The target is an NYN domain-containing protein from Rhizophagus, with the sequence: MATVNEGLLRIGNWIIMFDLGATALRRSYGSHSRAYQDISQIMAYYGFVRIQYSVYRHPTGCPLMIACAAIINIRGLHWTAGNFQGNPHVREIRIAIQRSQAMVMTPFVRGGPLPFIPLW

The starting binder is a nanobody (VHH), with the sequence: EVQLVESGGGLVQAGGSLRLSCAASGSISSILLAGWYRQAPGKQRVVVASINSGGTTGYSNSVKGRFTISRDNAKNTVYLQMNSLKPEDTAVYYCWLLDSDYRLYWGQGTQVTVSS

In silico complex, binder last:
Amino acid sequence: MATVNEGLLRIGNWIIMFDLGATALRRSYGSHSRAYQDISQIMAYYGFVRIQYSVYRHPTGCPLMIACAAIINIRGLHWTAGNFQGNPHVREIRIAIQRSQAMVMTPFVRGGPLPFIPLW
Amino acid sequence: EVQLVESGGGLVQAGGSLRLSCAASGSISSILLAGWYRQAPGKQRVVVASINSGGTTGYSNSVKGRFTISRDNAKNTVYLQMNSLKPEDTAVYYCWLLDSDYRLYWGQGTQVTVSS
């Protein structure tokens, strides 16, 4: 995040959705359960609660930058950017609000640049 | 390691004012975003106010026009001026800071009690 954007201050009940490559993680590390535990710990620290297996929501609302910060910390986990034989450990991760299109964070967690912030 | 030190809470009559302060101790990277949340008894934490590195602010609807967030970059300190206080503002107020490395820090909280 090179520039502060007013969109990052927008308060919302942000949803973070992800899809992990469970087979790739098992091949790389012998298990995929620690990856879900790592994400769970980060999400709780940033105030998100799990509403489905791979879906977290901020129940009372926060600035978008806090949701981004949660994903930045997920990116910092040792396993997130990797793959097994071309099959990524993180297949997808997105930020959304209830009525808006999602902000795709997938390339970012694989080591790419932060995506453009949508006008929500 | 960074620790947040909150001050300025207490007991105040409805209509009164309080000023909360949150000072970051230790060596801190520049602050990208700072703010306050509050937690009333039996309720979840809710965001009250935030301020970014450029000075742009955001407020929850329940406090707009009554509360003002500000920051002093030289002192690494964030303030919450609370005016026209209501009994509904009674809560533990926690500051939080997001640094330029995207690390989030939480304060230990300061009690604000507004009597009718």

Residues are numbered sequentially along each chain, not by an antibody scheme. The site is largely helical and nonpolar. The target's helices supply the tyrosines Y45 and Y46, a surface formed by M65, I66, A69, I72 and N73, and the N-terminal residues N5, E6 and L9. Its loops add I11 and the stretch from P59 to P63.

The starting nanobody meets the tyrosines and the surface from P63 to N73 mainly through W96, L98, Y102 and L104 of CDR3, joined by L33 of CDR1 and framework W106. Its CDR2 lies against target L9, and its framework residues Q44 to V47 reach target T60 and I11. None of these binders has been made or assayed, so every structure and binding effect is a prediction. Each candidate is a mutant of the parent, the best design up to that point, and is compared with it.

The first candidate carries D101H in CDR3, where the aspartate has no steady contact with the target. The predicted effect is positive, and this candidate becomes the parent. The histidine finds no steady partner either, but binder L98 now also rests against target I66. Removing the negative charge may help the loop settle, although any such benefit is indirect.

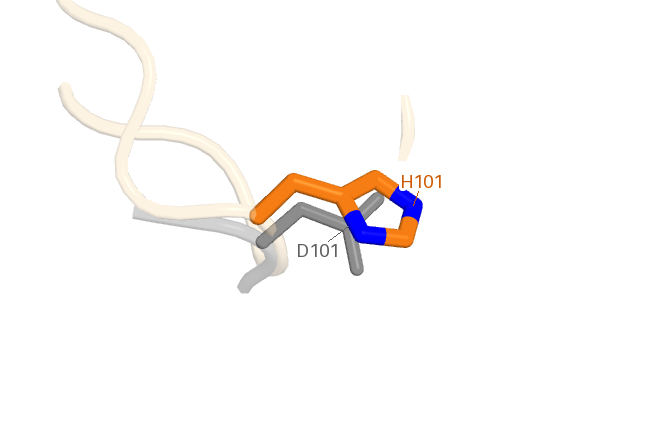
Binder mutation D101H, with the old side chain in gray and the new one in orange; target residues, blue in the close-ups, are too distant to be drawn here. In every panel, a dashed line is a polar contact in that particular model; the text goes by what most predictions agree on, which may be fewer bonds.

L104V shortens a CDR3 leucine that lies against target Y46 and forms a backbone hydrogen bond to target Y45. The predicted effect is strongly negative, and the parent keeps L104. No reliable binding pose emerges, so new contacts cannot be described. Valine is also hydrophobic, but it branches closer to the backbone and probably cannot fill the space beside the tyrosine rings as leucine does.

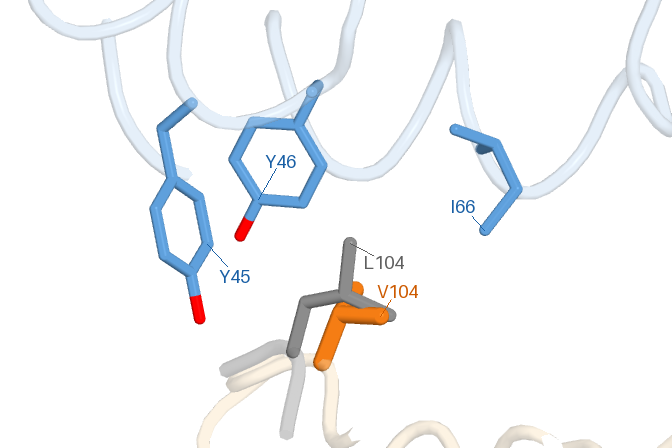
Binder mutation L104V beside target Y45, Y46 and I66.

In CDR2, T57S removes a methyl group from a threonine that only grazes target L9. With a neutral predicted effect, the mutation is not adopted. Serine grazes the same leucine, suggesting that the methyl contributes little. Elsewhere, binder W96 loses contact with target P63, and binder L98 with target I66, at no evident cost.

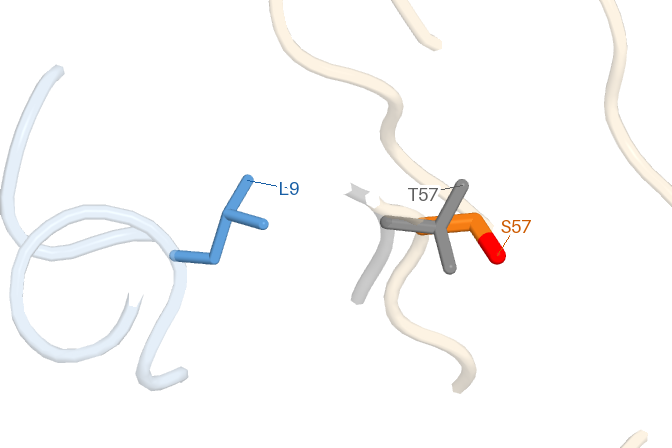
Binder mutation T57S near target L9.

Y105R replaces a CDR3 tyrosine that has no lasting contact with the target. Here the predicted effect is positive, and the parent becomes D101H/Y105R. The arginine brushes target Y45, while binder N52 loses its packing against target L9. An arginine can interact favorably with an aromatic ring, but so light a contact does not establish the cause of the gain.

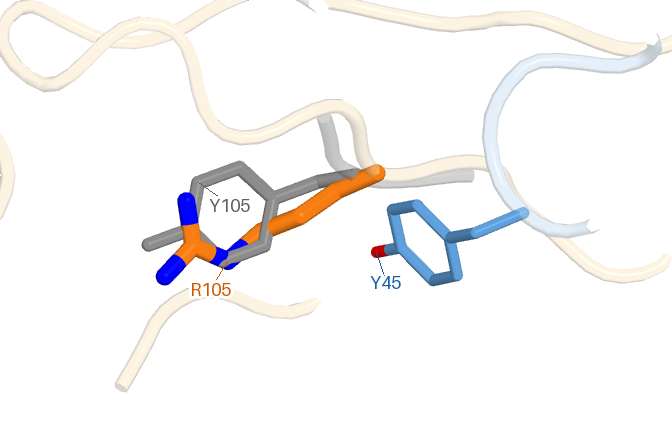
Binder mutation Y105R with target Y45.

The next candidate, T56H, puts an imidazole ring in place of a CDR2 threonine that sits against target L9. Its predicted effect is neutral, so T56 stays. The histidine lies against target N5 instead, and binder V47 parts from target I11. Trading a nonpolar neighbor for a polar one appears to be a roughly even exchange here.

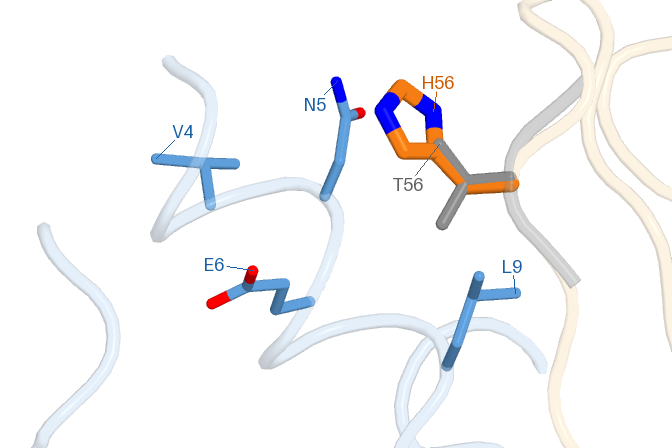
Binder mutation T56H among target V4, N5, E6 and L9.

Binder L98, in CDR3, nestles against target M65, I66 and A69, and L98R gives it a longer, positively charged side chain. The predicted effect is negative and large, and the candidate is set aside. It has no dependable pose on the target. A likely reason is that these nonpolar neighbors would shield the arginine from water while offering nothing to pair with its charge.

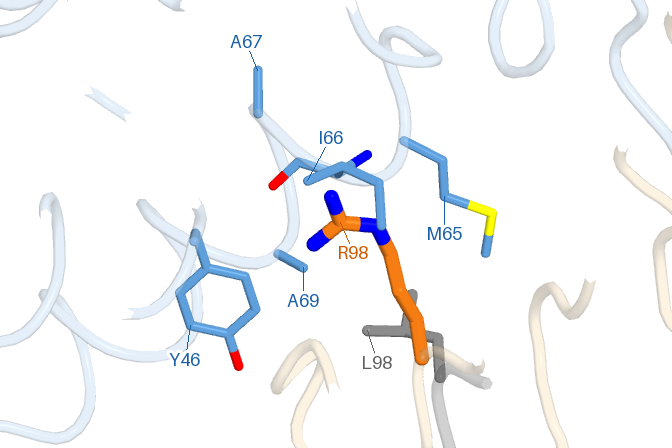
Binder mutation L98R, laid onto the parent's pose, with target Y46, M65, I66, A67 and A69.

H101S returns to the CDR3 histidine, which in the current parent lightly touches target N73. The predicted effect is neutral, and the histidine is retained. Serine makes the same faint contact. Since two quite different uncharged residues serve about equally well, the earlier gain at this position may owe more to losing aspartate than to acquiring histidine.

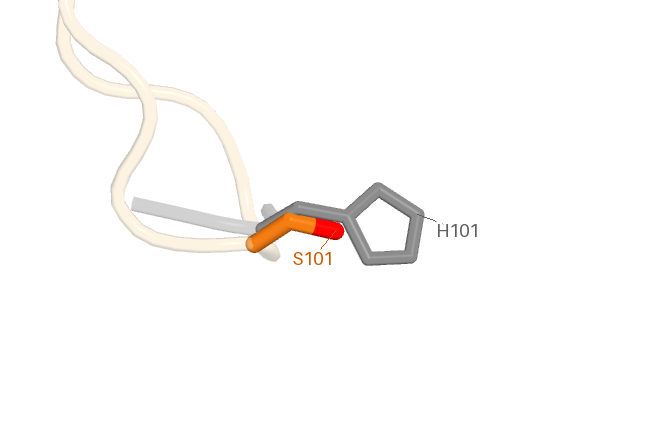
Binder mutation H101S, with no target residue near enough to be drawn.

G54E adds an acidic side chain to CDR2, at a glycine in marginal contact with target V4. The parent is unchanged, as the predicted effect is neutral. The glutamate forms a hydrogen bond to target N5, while binder V47 loses target I11. A new hydrogen bond need not bring a net gain, and here it may merely replace bonds that both groups would make with water.

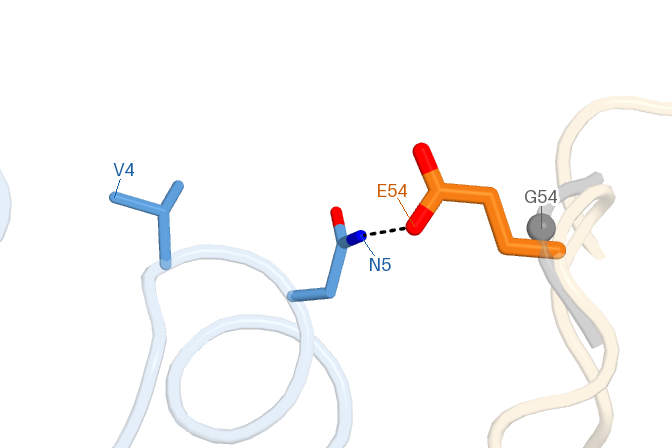
Binder mutation G54E next to target V4 and N5.

Y59L exchanges an aromatic side chain for an aliphatic one at a CDR2 position that just reaches target I11. This too has a neutral predicted effect and is not carried forward. The leucine has no steady target contact, and binder V47 also comes away from I11. The interface seems to depend little on that target residue.

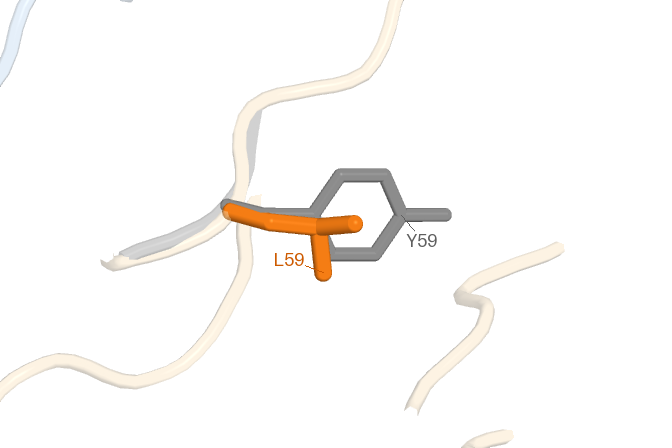
Binder mutation Y59L, with no target residue within drawing distance.

Binder Y102, in CDR3, forms backbone hydrogen bonds to target Y46 and N73 and lies against target A69 and I72. Y102S replaces it with a small polar residue. The predicted effect is strongly negative, so the tyrosine remains. Serine keeps the same hydrogen bonds and neighbors, and binder L104 even gains packing against target Y45, so the pattern of contacts does not explain the loss. Presumably the broad ring covers the nonpolar helix surface much more fully than serine can.

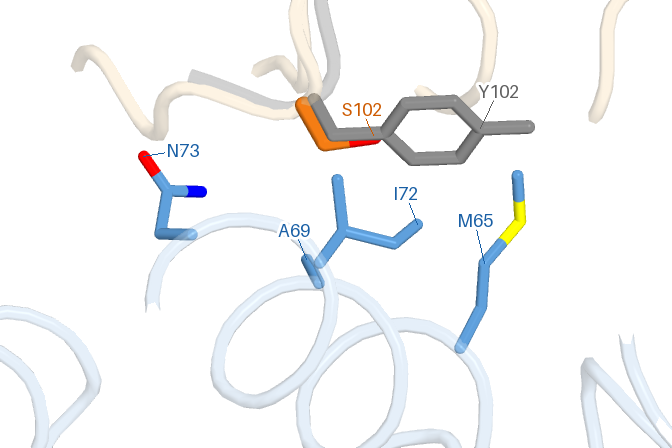
Binder mutation Y102S with target M65, A69, I72 and N73.

T56I tries a larger, wholly nonpolar side chain at the CDR2 threonine resting on target L9. The predicted effect proves neutral, and the parent stands. Isoleucine keeps that contact and extends to target E6, while binder V47 loses target I11 and binder W96 loses target P63. Threonine, histidine and isoleucine all fare similarly, which suggests a tolerant position.

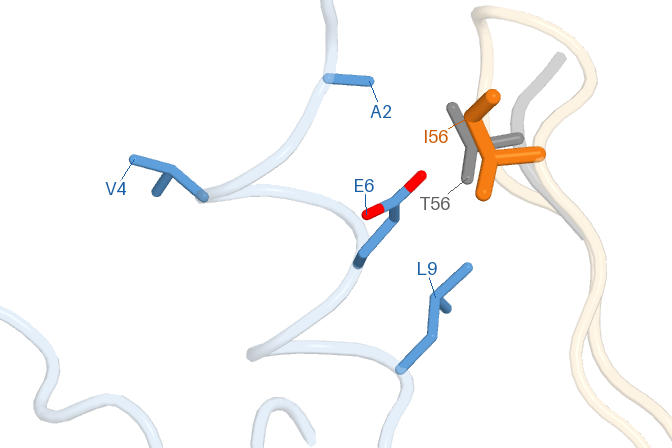
Binder mutation T56I among target A2, V4, E6 and L9.

Y102D places a short acidic side chain where the binder's tyrosine meets target A69 and I72 and makes its backbone hydrogen bonds to target Y46 and N73. A large negative effect is predicted, and the mutation is discarded. The candidate cannot be placed on the target with confidence. Like serine, aspartate lacks the ring, and its charge is probably a further liability against a nonpolar surface.

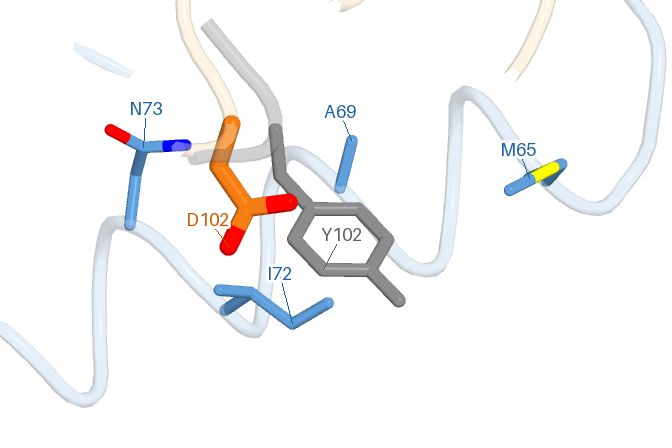
Binder mutation Y102D, laid onto the parent's pose, with target M65, A69, I72 and N73.

In CDR1, L32P substitutes proline for a leucine that skims target M65. The predicted effect is positive, making L32P/D101H/Y105R the parent. Proline touches M65 just as lightly, and binder V47 loses target I11, so added contact does not account for the result. Because proline restricts the backbone, it may steady the loop that presents neighboring binder L33 to the target.

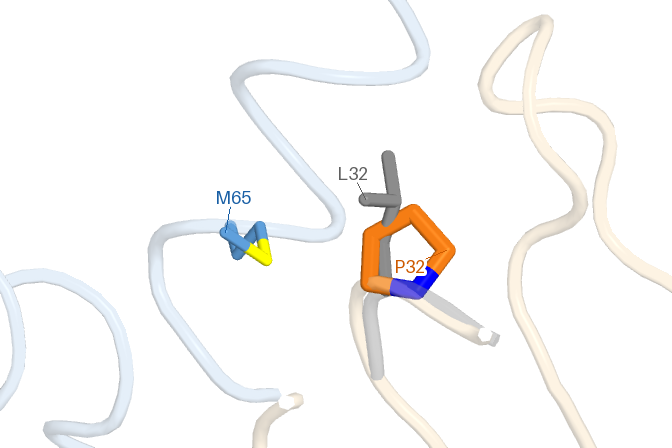
Binder mutation L32P beside target M65.

L104V is now made in this new parent, whose leucine lies against target Y46 and has backbone hydrogen bonds to both Y45 and Y46. The predicted effect is again strongly negative, and L104 is kept. This time a pose is available. Valine still touches target Y46 and bonds to Y45, but the backbone bond to Y46 is gone. Binder W96 also loses target P63, and binder W106 loses target Y45, suggesting that the shorter, beta-branched residue changes how the surrounding segment sits.

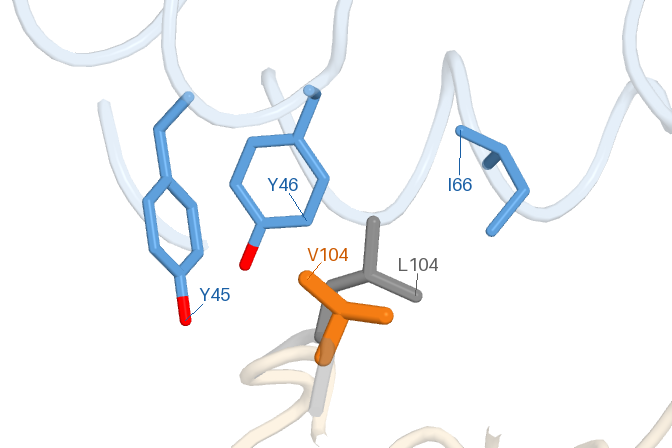
Binder mutation L104V in the parent containing P32, with target Y45, Y46 and I66.

L104T replaces the same leucine, with its contacts to the two target tyrosines, by a residue shaped like valine but bearing a hydroxyl. The predicted effect is negative, though less so than for valine, and the parent is retained. The backbone bond to target Y46 and the same tryptophan contacts are lost, and binder V47 shifts from target C62 to I11. Threonine keeps the packing against target Y46 and the backbone bond to Y45, and adds a further hydrogen bond to Y45, which may partly offset a poor fit.

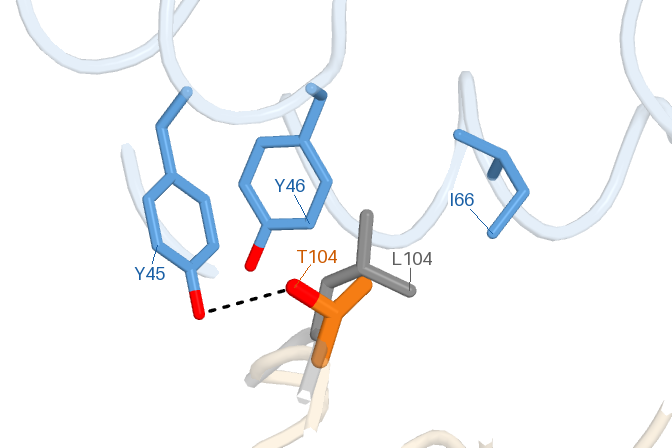
Binder mutation L104T beside target Y45, Y46 and I66.

Y102R offers a long, flexible, basic side chain in place of the CDR3 ring that lies on target A69 and I72. Its predicted effect is strongly negative, and it is not adopted. Arginine touches both residues and preserves the backbone bonds to target Y46 and N73, while binder N52 gains contact with target V4. Once more the contacts alone give no explanation. Taken with serine and aspartate, the result suggests that the site prefers a flat, uncharged ring, and that length is no substitute.

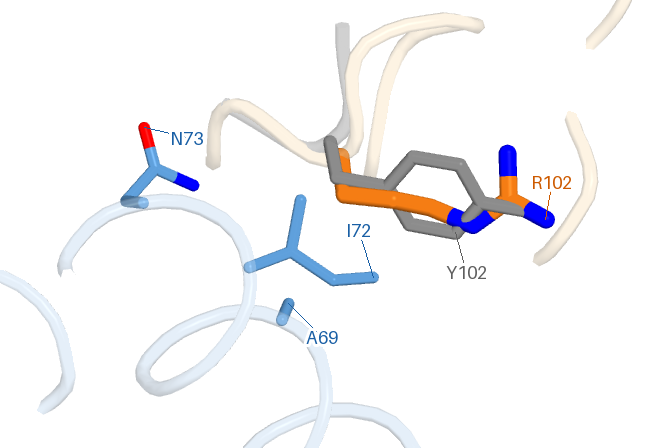
Binder mutation Y102R with target A69, I72 and N73.

R103Y alters the adjacent CDR3 residue, an arginine in glancing contact with target Y46 and N73. The predicted effect is neutral, which leaves R103 in place. The new tyrosine both rests against target Y45 and forms a hydrogen bond to it. These closer contacts bring no evident advantage, perhaps because they only repay the cost of displacing water and fixing the ring in place.

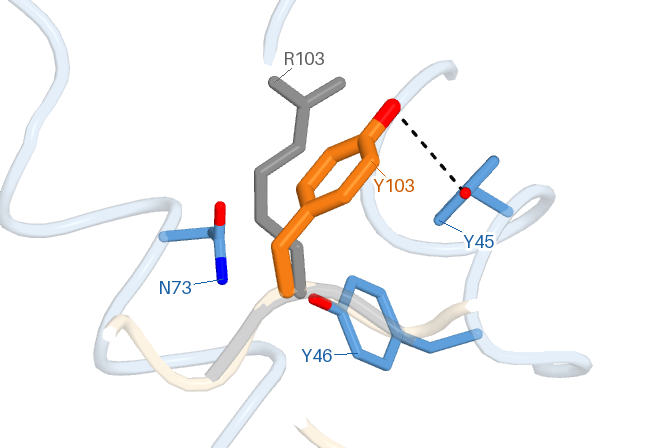
Binder mutation R103Y near target Y45, Y46 and N73.

L98R is made in the current parent as well, where the binder's leucine still contacts target M65, I66 and A69. As before, the predicted effect is strongly negative and the leucine stays. Again no trustworthy pose is found. The same result in two backgrounds supports the inference that this nonpolar patch accommodates a long, charged side chain poorly.

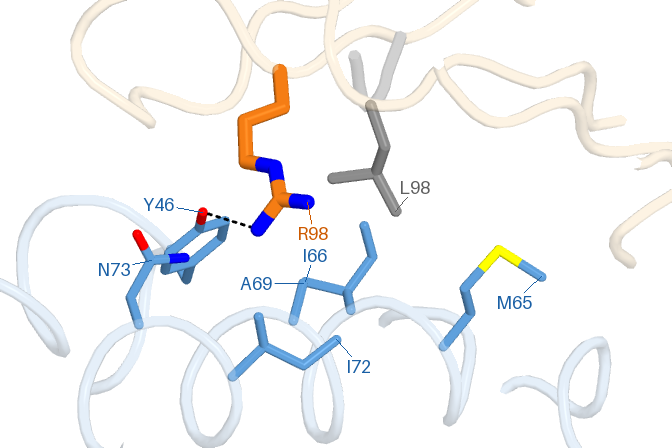
Binder mutation L98R, laid onto the pose of the parent containing P32, with target Y46, M65, I66, A69, I72 and N73.

The best design overall is L32P/D101H/Y105R. Relative to the starting nanobody, the combined predicted effect is strongly positive, and the interface is modelled with confidence. Its sequence is: EVQLVESGGGLVQAGGSLRLSCAASGSISSIPLAGWYRQAPGKQRVVVASINSGGTTGYSNSVKGRFTISRDNAKNTVYLQMNSLKPEDTAVYYCWLLDSHYRLRWGQGTQVTVSS

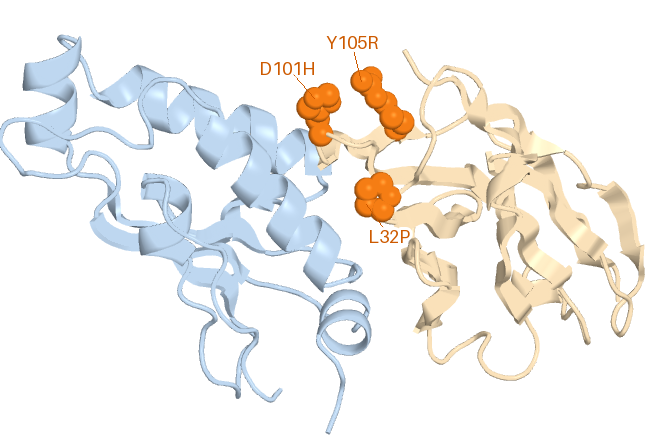
The whole final complex, with the target in pale blue, the binder in pale orange and the side chains of L32P/D101H/Y105R as orange spheres.

Against this target, the predictions favor a CDR3 that fits nonpolar side chains closely to the helices and secures them with backbone hydrogen bonds. Binder position 98 favors leucine against target M65, I66 and A69. Position 102 favors tyrosine over target A69 and I72, with backbone bonds to Y46 and N73. Position 104 favors leucine against target Y46, with backbone bonds to Y45 and Y46. Binder L33, W96 and W106 extend the nonpolar contact, and binder Q44 to V47 meet the target loop at T60, C62 and P63, although no candidate tests these residues.

The predicted gains arise at positions with little direct contact: proline at binder position 32, an uncharged histidine or serine at 101, and arginine at 105. The mutations tried in CDR2 and at binder position 103 are tolerated but bring no gain, even when they add a hydrogen bond. The predictions therefore favor refining the margins of this interface while avoiding arginine at binder position 98, small or charged replacements for the ring at 102, and short, beta-branched side chains at 104.